# Mutating a nanobody against the oxidoreductase VanB

The target was vanillate O-demethylase oxidoreductase VanB from Actinomycetes, possibly one domain of it: MSTDRIEKQALLKAPIARVWDAISDSRKFGTWFGMEIDGPFVAGGQVSGRITETSVDDEIAEKQRPYVGEPVTLWIVSVEPQRRFAFRWNALPGPEFADLTTLVEFTLTEDGDGVLLQIVESGFDTLPDEHRDKTFQGNSEGWAIQVQLVAKYLVLETGA

The starting binder was a nanobody, numbered sequentially along its chain: QVQLVESGGGSVQPGESLRLSCQASGRLSSFYILAWYRQAPGKQRELVARIRSDGSTDYGDSAWGRFTISRDNTRNTVYLQMTSLNVEDTAVYYCNGILGLSGTGFGSDVYWGRGTQVTVSS

This is the structural model for those sequences.
């Protein structure tokens, strides 16, 4: 049984198609997330990304600056329109951990007049003991920020 | 509990060189990224140089070509060699260390030193 599952969620006041575009279009994803991504998200494929500063919040962008240029590979698992976007990525940097991945899932559910976005990252129980807690905590804090960024992106896009 | 302590700051004349040191209380090899930042009076803190665990480096615009970052894991020290200093290099220089990187684009364990003053004046 895994208790090492991160879950963050937000109820978004935007049409489901717009929320879907924000997470499934790799250029839009990269705008709020802070990543330059070299191609579209296609199920079964992979893309190469580099961390950038988010375009939607100057204070959070400042916190990302030390990591700008760091490479990220995403192995795309699922692109199910308006329902689920999922990928695997490396949980730890370095070649000795290249085979260790976690699963990230974005799911959308209509909930009253809004859209419930859930973000789940799982698979931390496979990490070496000495790295597990720090990686879990760091990714949990990072996803809490990223949920705020996508929500802000959708508000800014609508107001523009 | 990790501490970073800078040294080597001081007053120099334009055109001179200075080497800053940053000593880590933990193992330096545990840091994914080590960096030098600086903050001049009235300005925002800016990246000067960074070095990753694999030895790769990059530099801020103001430092490119004049400054070199290096690390010595046996001495638990990261260095900033500064050459051709000018008045615009006057600032407090800060050592920064990051033990982990979240895939979400944020550091999971970030440390800052208290800084060392560099003053360039004739």
């Amino acid at each position: 049984m895994s208790t090492d599952r991160i879950e963050k969620q937000a109820l978004l006041k935007a049409p489901i198609a717009r929320v879907w575009d924000a997470i499934s279009d790799s250029r839009k994803f990269g705008t709020w997330f802070g990543m330059e991504i070299d191609g579209p998200f296609v199920a079964g494929g992979q893309v190469s990304g580099r961390i950038t500063e988010t375009s939607v919040d100057d204070e959070i962008a400042e916190k990302q600056r030390p990591y700008v240029g760091e490479p990220v590979t995403l192995w795309i698992v699922s692109v199910e329109p308006q329902r689920r976007f999922a990928f695997r990525w490396n949980a730890l940097p370095g070649p000795e951990f290249a085979d260790l991945t976690t699963l990230v899932e974005f799911t959308l559910t209509e909930d009253g007049d809004g859209v419930l976005l859930q973000i789940v990252e799982s698979g931390f129980d496979t990490l070496p003991d000495e790295h597990r807690d720090k990686t879990f905590q760091g990714n949990s804090e990072g996803w809490a920020i990223q949920v705020q960024l996508v929500a802000k992106y959708l508000v800014l896009e609508t107001g523009a | 509990q990790v501490q970073l302590v800078e040294s080597g700051g001081g007053s120099v004349q334009p055109g001179e060189s200075l080497r800053l040191s940053c000593q880590a209380s933990g193992r330096l090899s545990s840091f994914y990224i080590l960096a030098w930042y600086r903050q001049a009076p009235g300005k925002q803190r800016e990246l000067v140089a960074r070095i990753r665990s694999d030895g790769s480096t990059d530099y801020g615009d103001s430092a490119w070509g004049r400054f070199t970052i290096s690390r010595d894991n046996t001495r638990n020290t990261v260095y900033l060699q500064m050459t051709s200093l000018n008045v615009e290099d006057t600032a407090v220089y800060y050592c920064n260390g990051i033990l982990g990187l979240s895939g979400t684009g944020f550091g999971s364990d970030v440390y800052w030193g208290r800084g060392t003053q560099v003053t360039v004046s004739s």

At the site, the binder's CDR3 lay among target helices bearing I60, K63, Y67, K134 and I145 and reached the strand residue W89, while CDR1 and CDR2 met the target's E70. Nothing was measured in a lab: structures and outcomes alike were computed predictions.

## Step 1: I98->P/G103->K

In the binder's CDR3, I98 rested against the target's P66 and Y67, while G103 grazed F33, W89 and N139. Once I98->P/G103->K was in the sequence, predicted affinity was about unchanged, so the start remained the running best. The lysine reached the target's V72, W89 and N90, but the proline kept only Y67, and the binder's Y32 and R52 lost polar bonds to E70. Gains and losses may have cancelled.

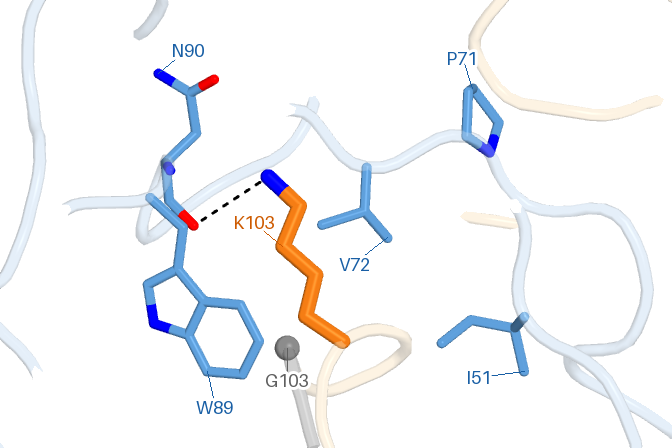
G103->K near target V72, W89 and N90, with the old side chain gray, the new one orange and target residues blue. These views use one predicted model apiece and draw its polar contacts as dashes; the text goes by what most predictions agree on, which may be fewer bonds.

## Step 2: G103->R

The same glycine, with only glancing contacts, was mutated alone. The affinity prediction for G103->R showed no real departure from the running best. Arginine lay against the target's V72, W89 and P93 and hydrogen-bonded to the N90 backbone. There was room for a long side chain, but these contacts brought no evident benefit.

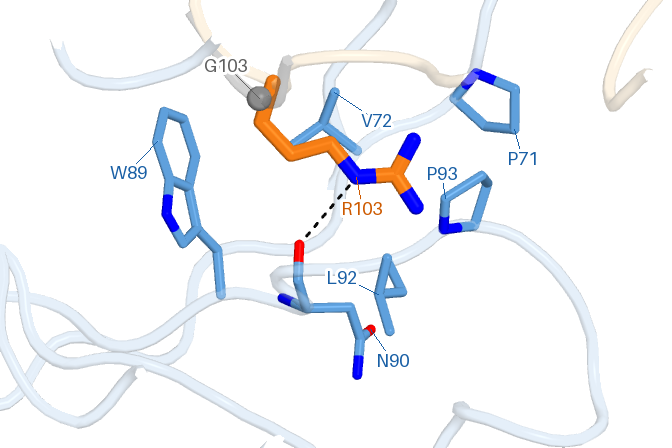
G103->R near target V72, W89, N90 and P93.

## Step 3: R52->T/D109->R

The binder's R52, in CDR2, formed a salt bridge with the target's E70, and D109, in CDR3, formed one with K134. What happened to predicted binding with R52->T/D109->R was that it fell sharply. No reliable pose emerged. Removing both charge pairs and putting arginine near a lysine were plausible causes, though neither mutation could be blamed alone.

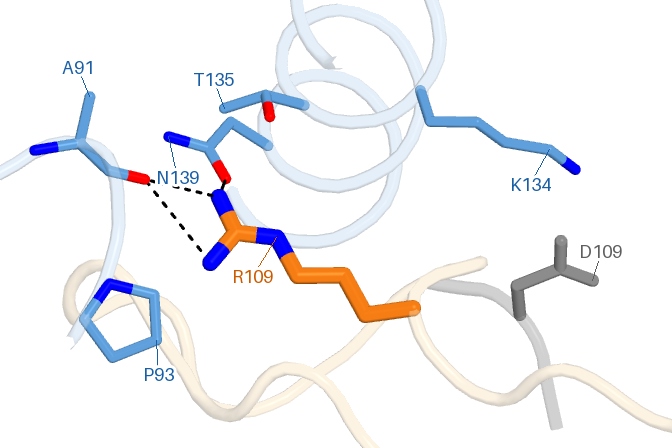
D109->R near target K134, T135 and N139.

## Step 4: G100->Y/D109->W

G100 in CDR3 had no stable contact, and D109 paired with the target's K134. The takeaway for G100->Y/D109->W was that predicted binding improved, and this became the running best. Tyrosine settled against the target's L92, P93, T135, G138 and N139, hydrogen-bonding to N139 and the A91 backbone. Tryptophan lay along K134 and Q137. Together, the rings probably buried enough surface to outweigh the lost salt bridge.

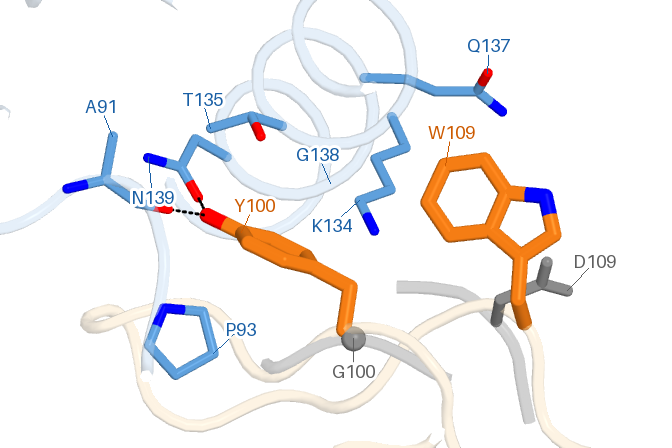
G100->Y/D109->W near target A91, P93, K134, Q137 and N139.

## Step 5: Y100->I

The binder's new Y100 spanned the target's A91–P93 loop and the helix carrying N139. With Y100->I in place, predicted affinity was lower. Isoleucine touched only the target's K134. A short, branched side chain apparently could not cover that gap, and it had no hydroxyl for hydrogen bonding.

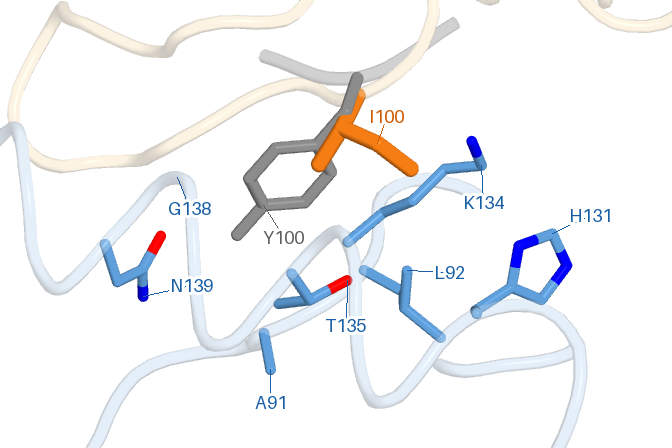
Y100->I near target A91, L92, K134 and N139.

## Step 6: V110->S

V110 in CDR3 only brushed the target's Y67. The prediction for V110->S was a steep decline in affinity from the running best. Serine brushed Y67 too, but the binder's Y32 and Y100 lost hydrogen bonds to E70 and A91, respectively. The local contacts did not explain this; valine, which favors extended backbones, may have braced the loop.

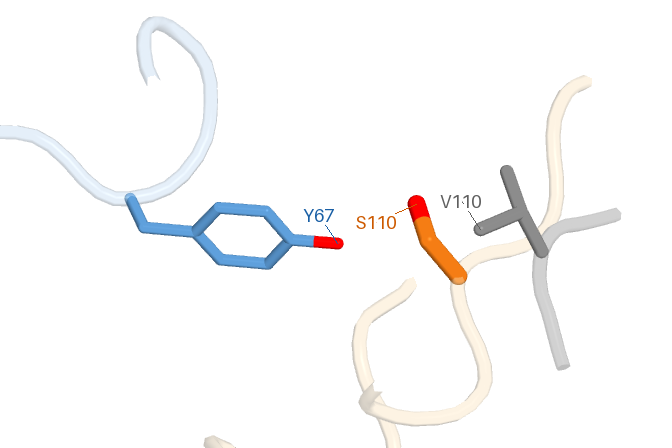
V110->S beside target Y67.

## Step 7: I98->P/G103->R

The binder's I98 now leaned on the target's Y67, and G103 sat loosely near V72 and W89. With I98->P/G103->R, modelled binding went far down. Proline retained Y67 and arginine hydrogen-bonded to the target's P71 and N90 backbones, but the binder's Y32 and R52 lost contacts with E70. Arginine had been tolerated in step 2, so proline's constrained backbone was a suspect, although the surrounding loop had also changed since then.

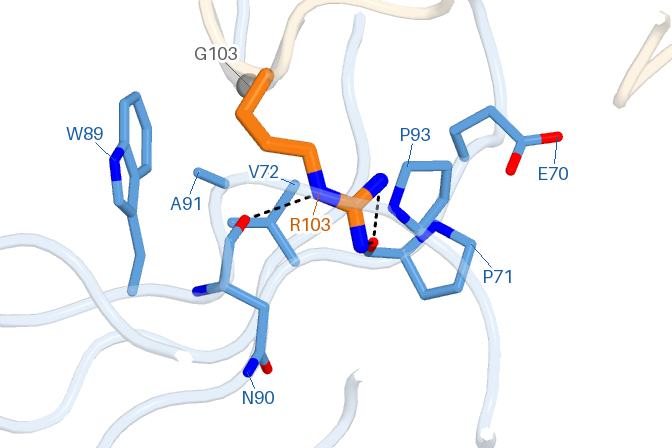
G103->R near target P71, W89, N90 and P93.

## Step 8: R52->Y/Y100->F

The binder's R52 paired with the target's E70, while Y100 hydrogen-bonded to A91 and N139. The takeaway for R52->Y/Y100->F was that predicted binding deteriorated badly. No trustworthy pose was found. A charge and a hydroxyl went together, so their effects were inseparable, though step 3 had also lost its pose when R52 was replaced.

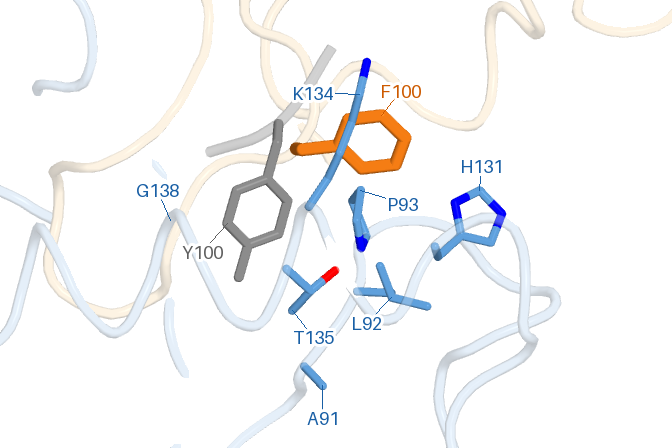
Y100->F near target A91, L92, P93 and T135.

## Step 9: Y100->L

The binder's Y100 again began against the target's L92, P93 and N139. Once Y100->L was introduced, predicted affinity was lower. The pose shifted, leaving leucine just within reach of the target's K134. As with isoleucine, hydrophobicity alone seemed a poor substitute for tyrosine's length, ring and hydroxyl.

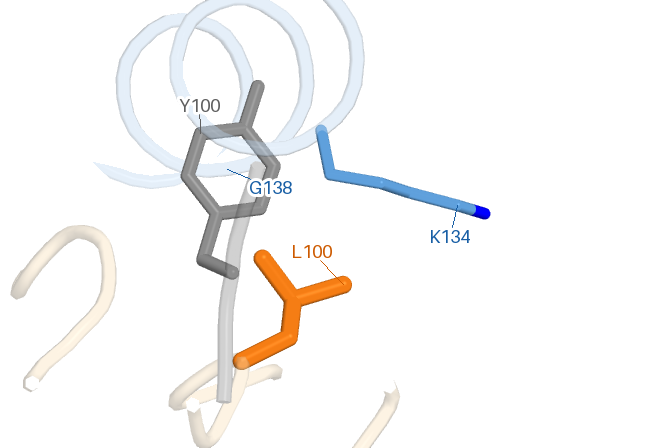
Y100->L near target K134 and G138, with the old binder laid onto the new pose.

## Step 10: F106->V/W109->D

F106 in CDR3 nestled among the target's I60, K63, Q64 and I145, and W109 covered K134 and Q137. Predicted affinity for F106->V/W109->D stayed about level with the running best, which was retained. Valine touched the target's Q64, G142 and I145, while aspartate scarcely reached K134. A new salt bridge from the binder's R50 to E70 may have compensated. Neither ring appeared indispensable in this combination.

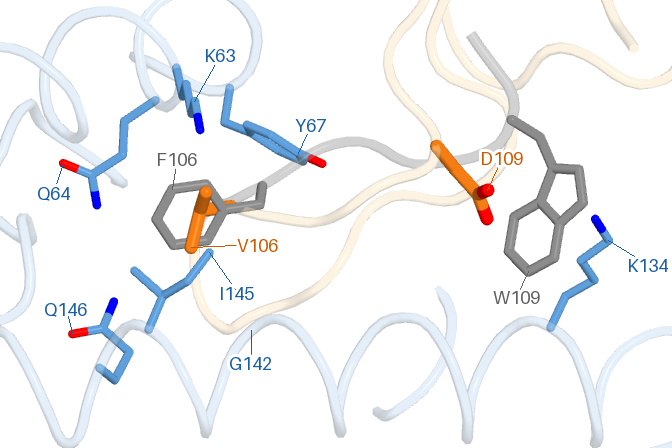
F106->V/W109->D near target Q64, K134, G142 and I145.

## Step 11: Y32->L

Y32 in CDR1 hydrogen-bonded to the target's E70 and rested on P93. What happened to computed binding with Y32->L was that it dropped steeply. Leucine kept P93 but could not donate a hydrogen bond, and several CDR3 contacts loosened. The tyrosine's link to E70 probably helped seat the binder.

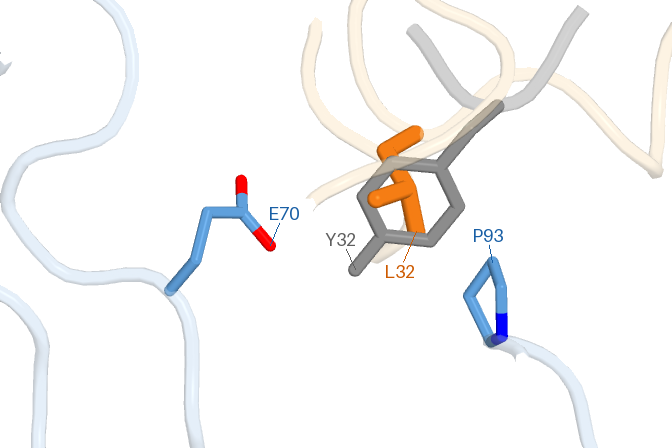
Y32->L beside target E70 and P93.

## Step 12: F106->Y

The binder's F106 sat between target helices, against I60, K63, Q64 and I145. The takeaway for F106->Y was that predicted binding improved, giving a new running best. Tyrosine touched the target's K63, G142 and I145. The binder's R50 gained a salt bridge to E70, although D58 drew near that same negative charge and Y100 lost some contacts. The hydroxyl may have suited this partly polar groove, but no hydrogen bond from it explained the gain.

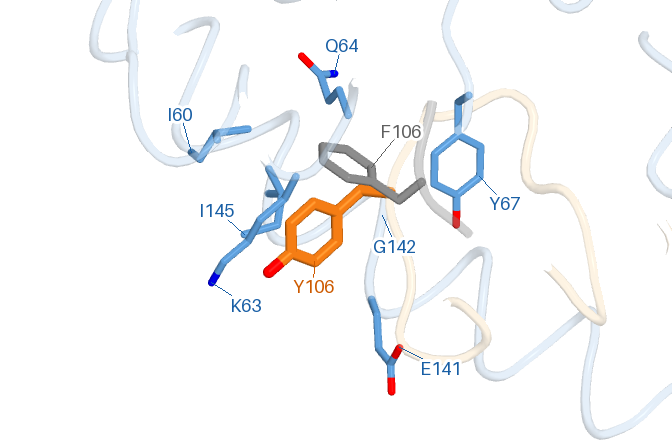
F106->Y near target K63, G142 and I145.

## Step 13: I98->F

The binder's I98 lay against the target's P66 and Y67. With I98->F in the sequence, predicted affinity was much lower. Phenylalanine touched the same residues, while the binder's V110 lost P66. That small change hardly explained the drop, though the larger ring may have crowded the base of CDR3.

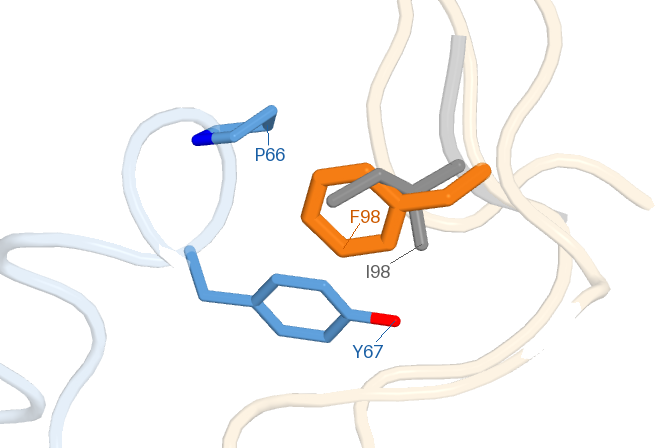
I98->F beside target P66 and Y67.

## Step 14: T104->M/Y106->K

T104 in CDR3 fitted against the target's W89, G142 and W143, with a backbone hydrogen bond to Q146; Y106 touched K63, G142 and I145. The affinity prediction for T104->M/Y106->K was a large decline from the running best. The pose shifted, with methionine meeting the target's F33 and I51, and lysine meeting E141. Either extra length at 104 or charge at 106 could have dislodged the loop.

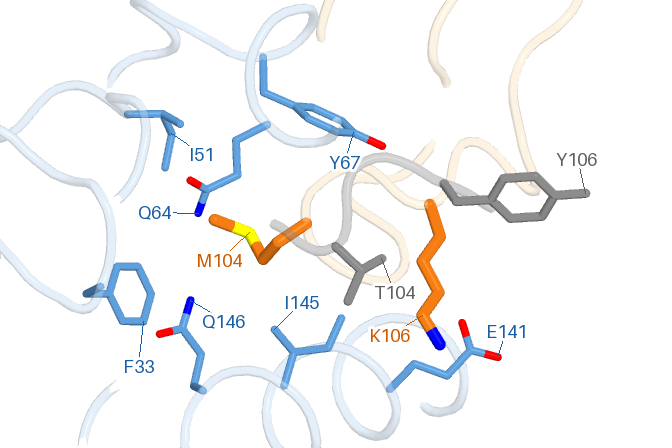
T104->M/Y106->K near target F33, I51 and E141, with the old binder laid onto the new pose.

## Step 15: W109->L

The binder's W109 lay along the target's K134 and Q137 and hydrogen-bonded to the K134 backbone. With W109->L, predicted binding went sharply down. The binder adopted a different pose, with leucine against the target's Y67 and E70. Aspartate had been tolerated here, so losing the ring was not the whole explanation; this polar helix face may disfavor a purely hydrophobic partner.

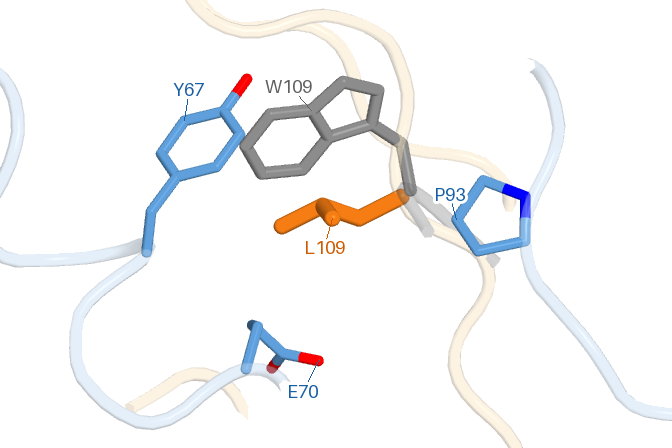
W109->L near target Y67 and E70, with the old binder laid onto the new pose.

## Step 16: Y106->M

The binder's Y106 occupied the groove by the target's K63, G142 and I145. The takeaway for Y106->M was that modelled binding deteriorated greatly. Methionine touched I60, Q64 and I145, but the binder's Y32, R50 and R52 lost their polar bonds to E70. A flexible chain may have positioned the loop less firmly than a ring or a compact valine.

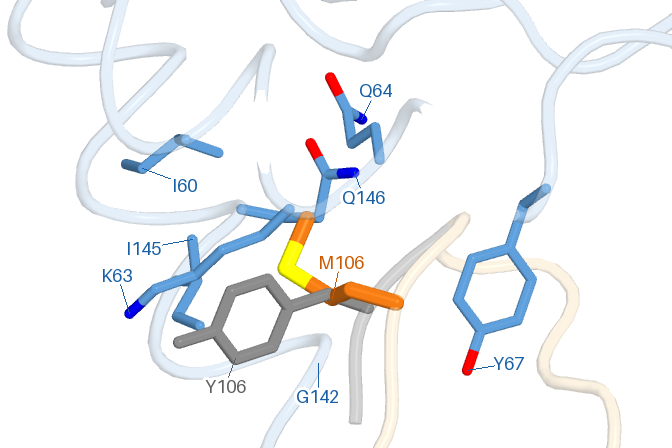
Y106->M near target I60, Q64 and I145.

## Step 17: G103->K

The binder's G103 skimmed the target's F33, M35, I51, V72 and W89. Once G103->K was in the sequence, predicted affinity was higher, and this became the running best. Lysine lay against V72, W89 and N90 and hydrogen-bonded to the N90 backbone. Its hydrocarbon stem probably filled unused space while its amine found a polar partner. Step 1 may have masked this benefit through its proline or its different loop sequence. Arginine had made similar contacts without a gain, but only in earlier designs.

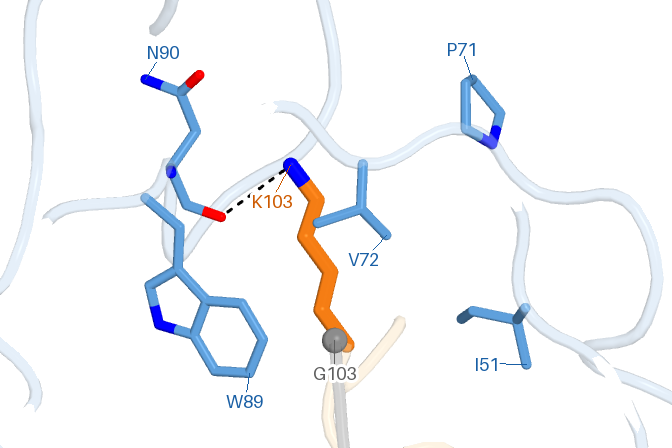
G103->K near target V72, W89 and N90.

## The resulting design

The overall best carried G100->Y/G103->K/F106->Y/D109->W. Its predicted binding was far better than the start's, and its interface was modelled with confidence.

Its sequence was: QVQLVESGGGSVQPGESLRLSCQASGRLSSFYILAWYRQAPGKQRELVARIRSDGSTDYGDSAWGRFTISRDNTRNTVYLQMTSLNVEDTAVYYCNGILYLSKTGYGSWVYWGRGTQVTVSS

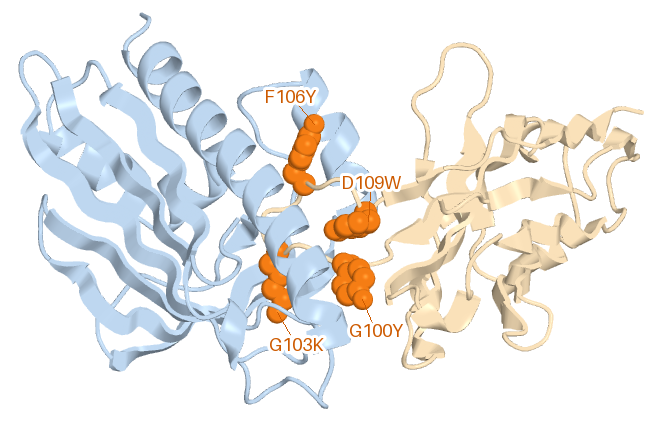
The final complex, with the target pale blue, the binder pale orange and side chains that differ from the start as orange spheres.

## What the predictions favor against VanB

The predictions favored polar partners for the target's E70: the binder's Y32 as a hydrogen-bond donor and R52 as a positive charge, although R52 was never mutated alone.

CDR3 carried most of the interface. Tyrosine was preferred at binder position 100, where it ended up against the target's L92, H131 and K134, and at 106, against I60, K63 and I145. Lysine suited 103, beside W89 and N90. Tryptophan fitted 109, along K134 and Q137, though its own contribution to the gain was never isolated. The branched I98 and V110 were best kept against the target's P66 and Y67, and the small T104 stayed beside W143.

The predictions disfavored leucine at binder positions 32, 100 and 109, isoleucine at 100, phenylalanine at 98, methionine at 106 and serine at 110. Proline at 98 and the pairing of methionine at 104 with lysine at 106 also warranted caution. New CDR3 contacts seemed most useful when the binder's hold on E70 survived.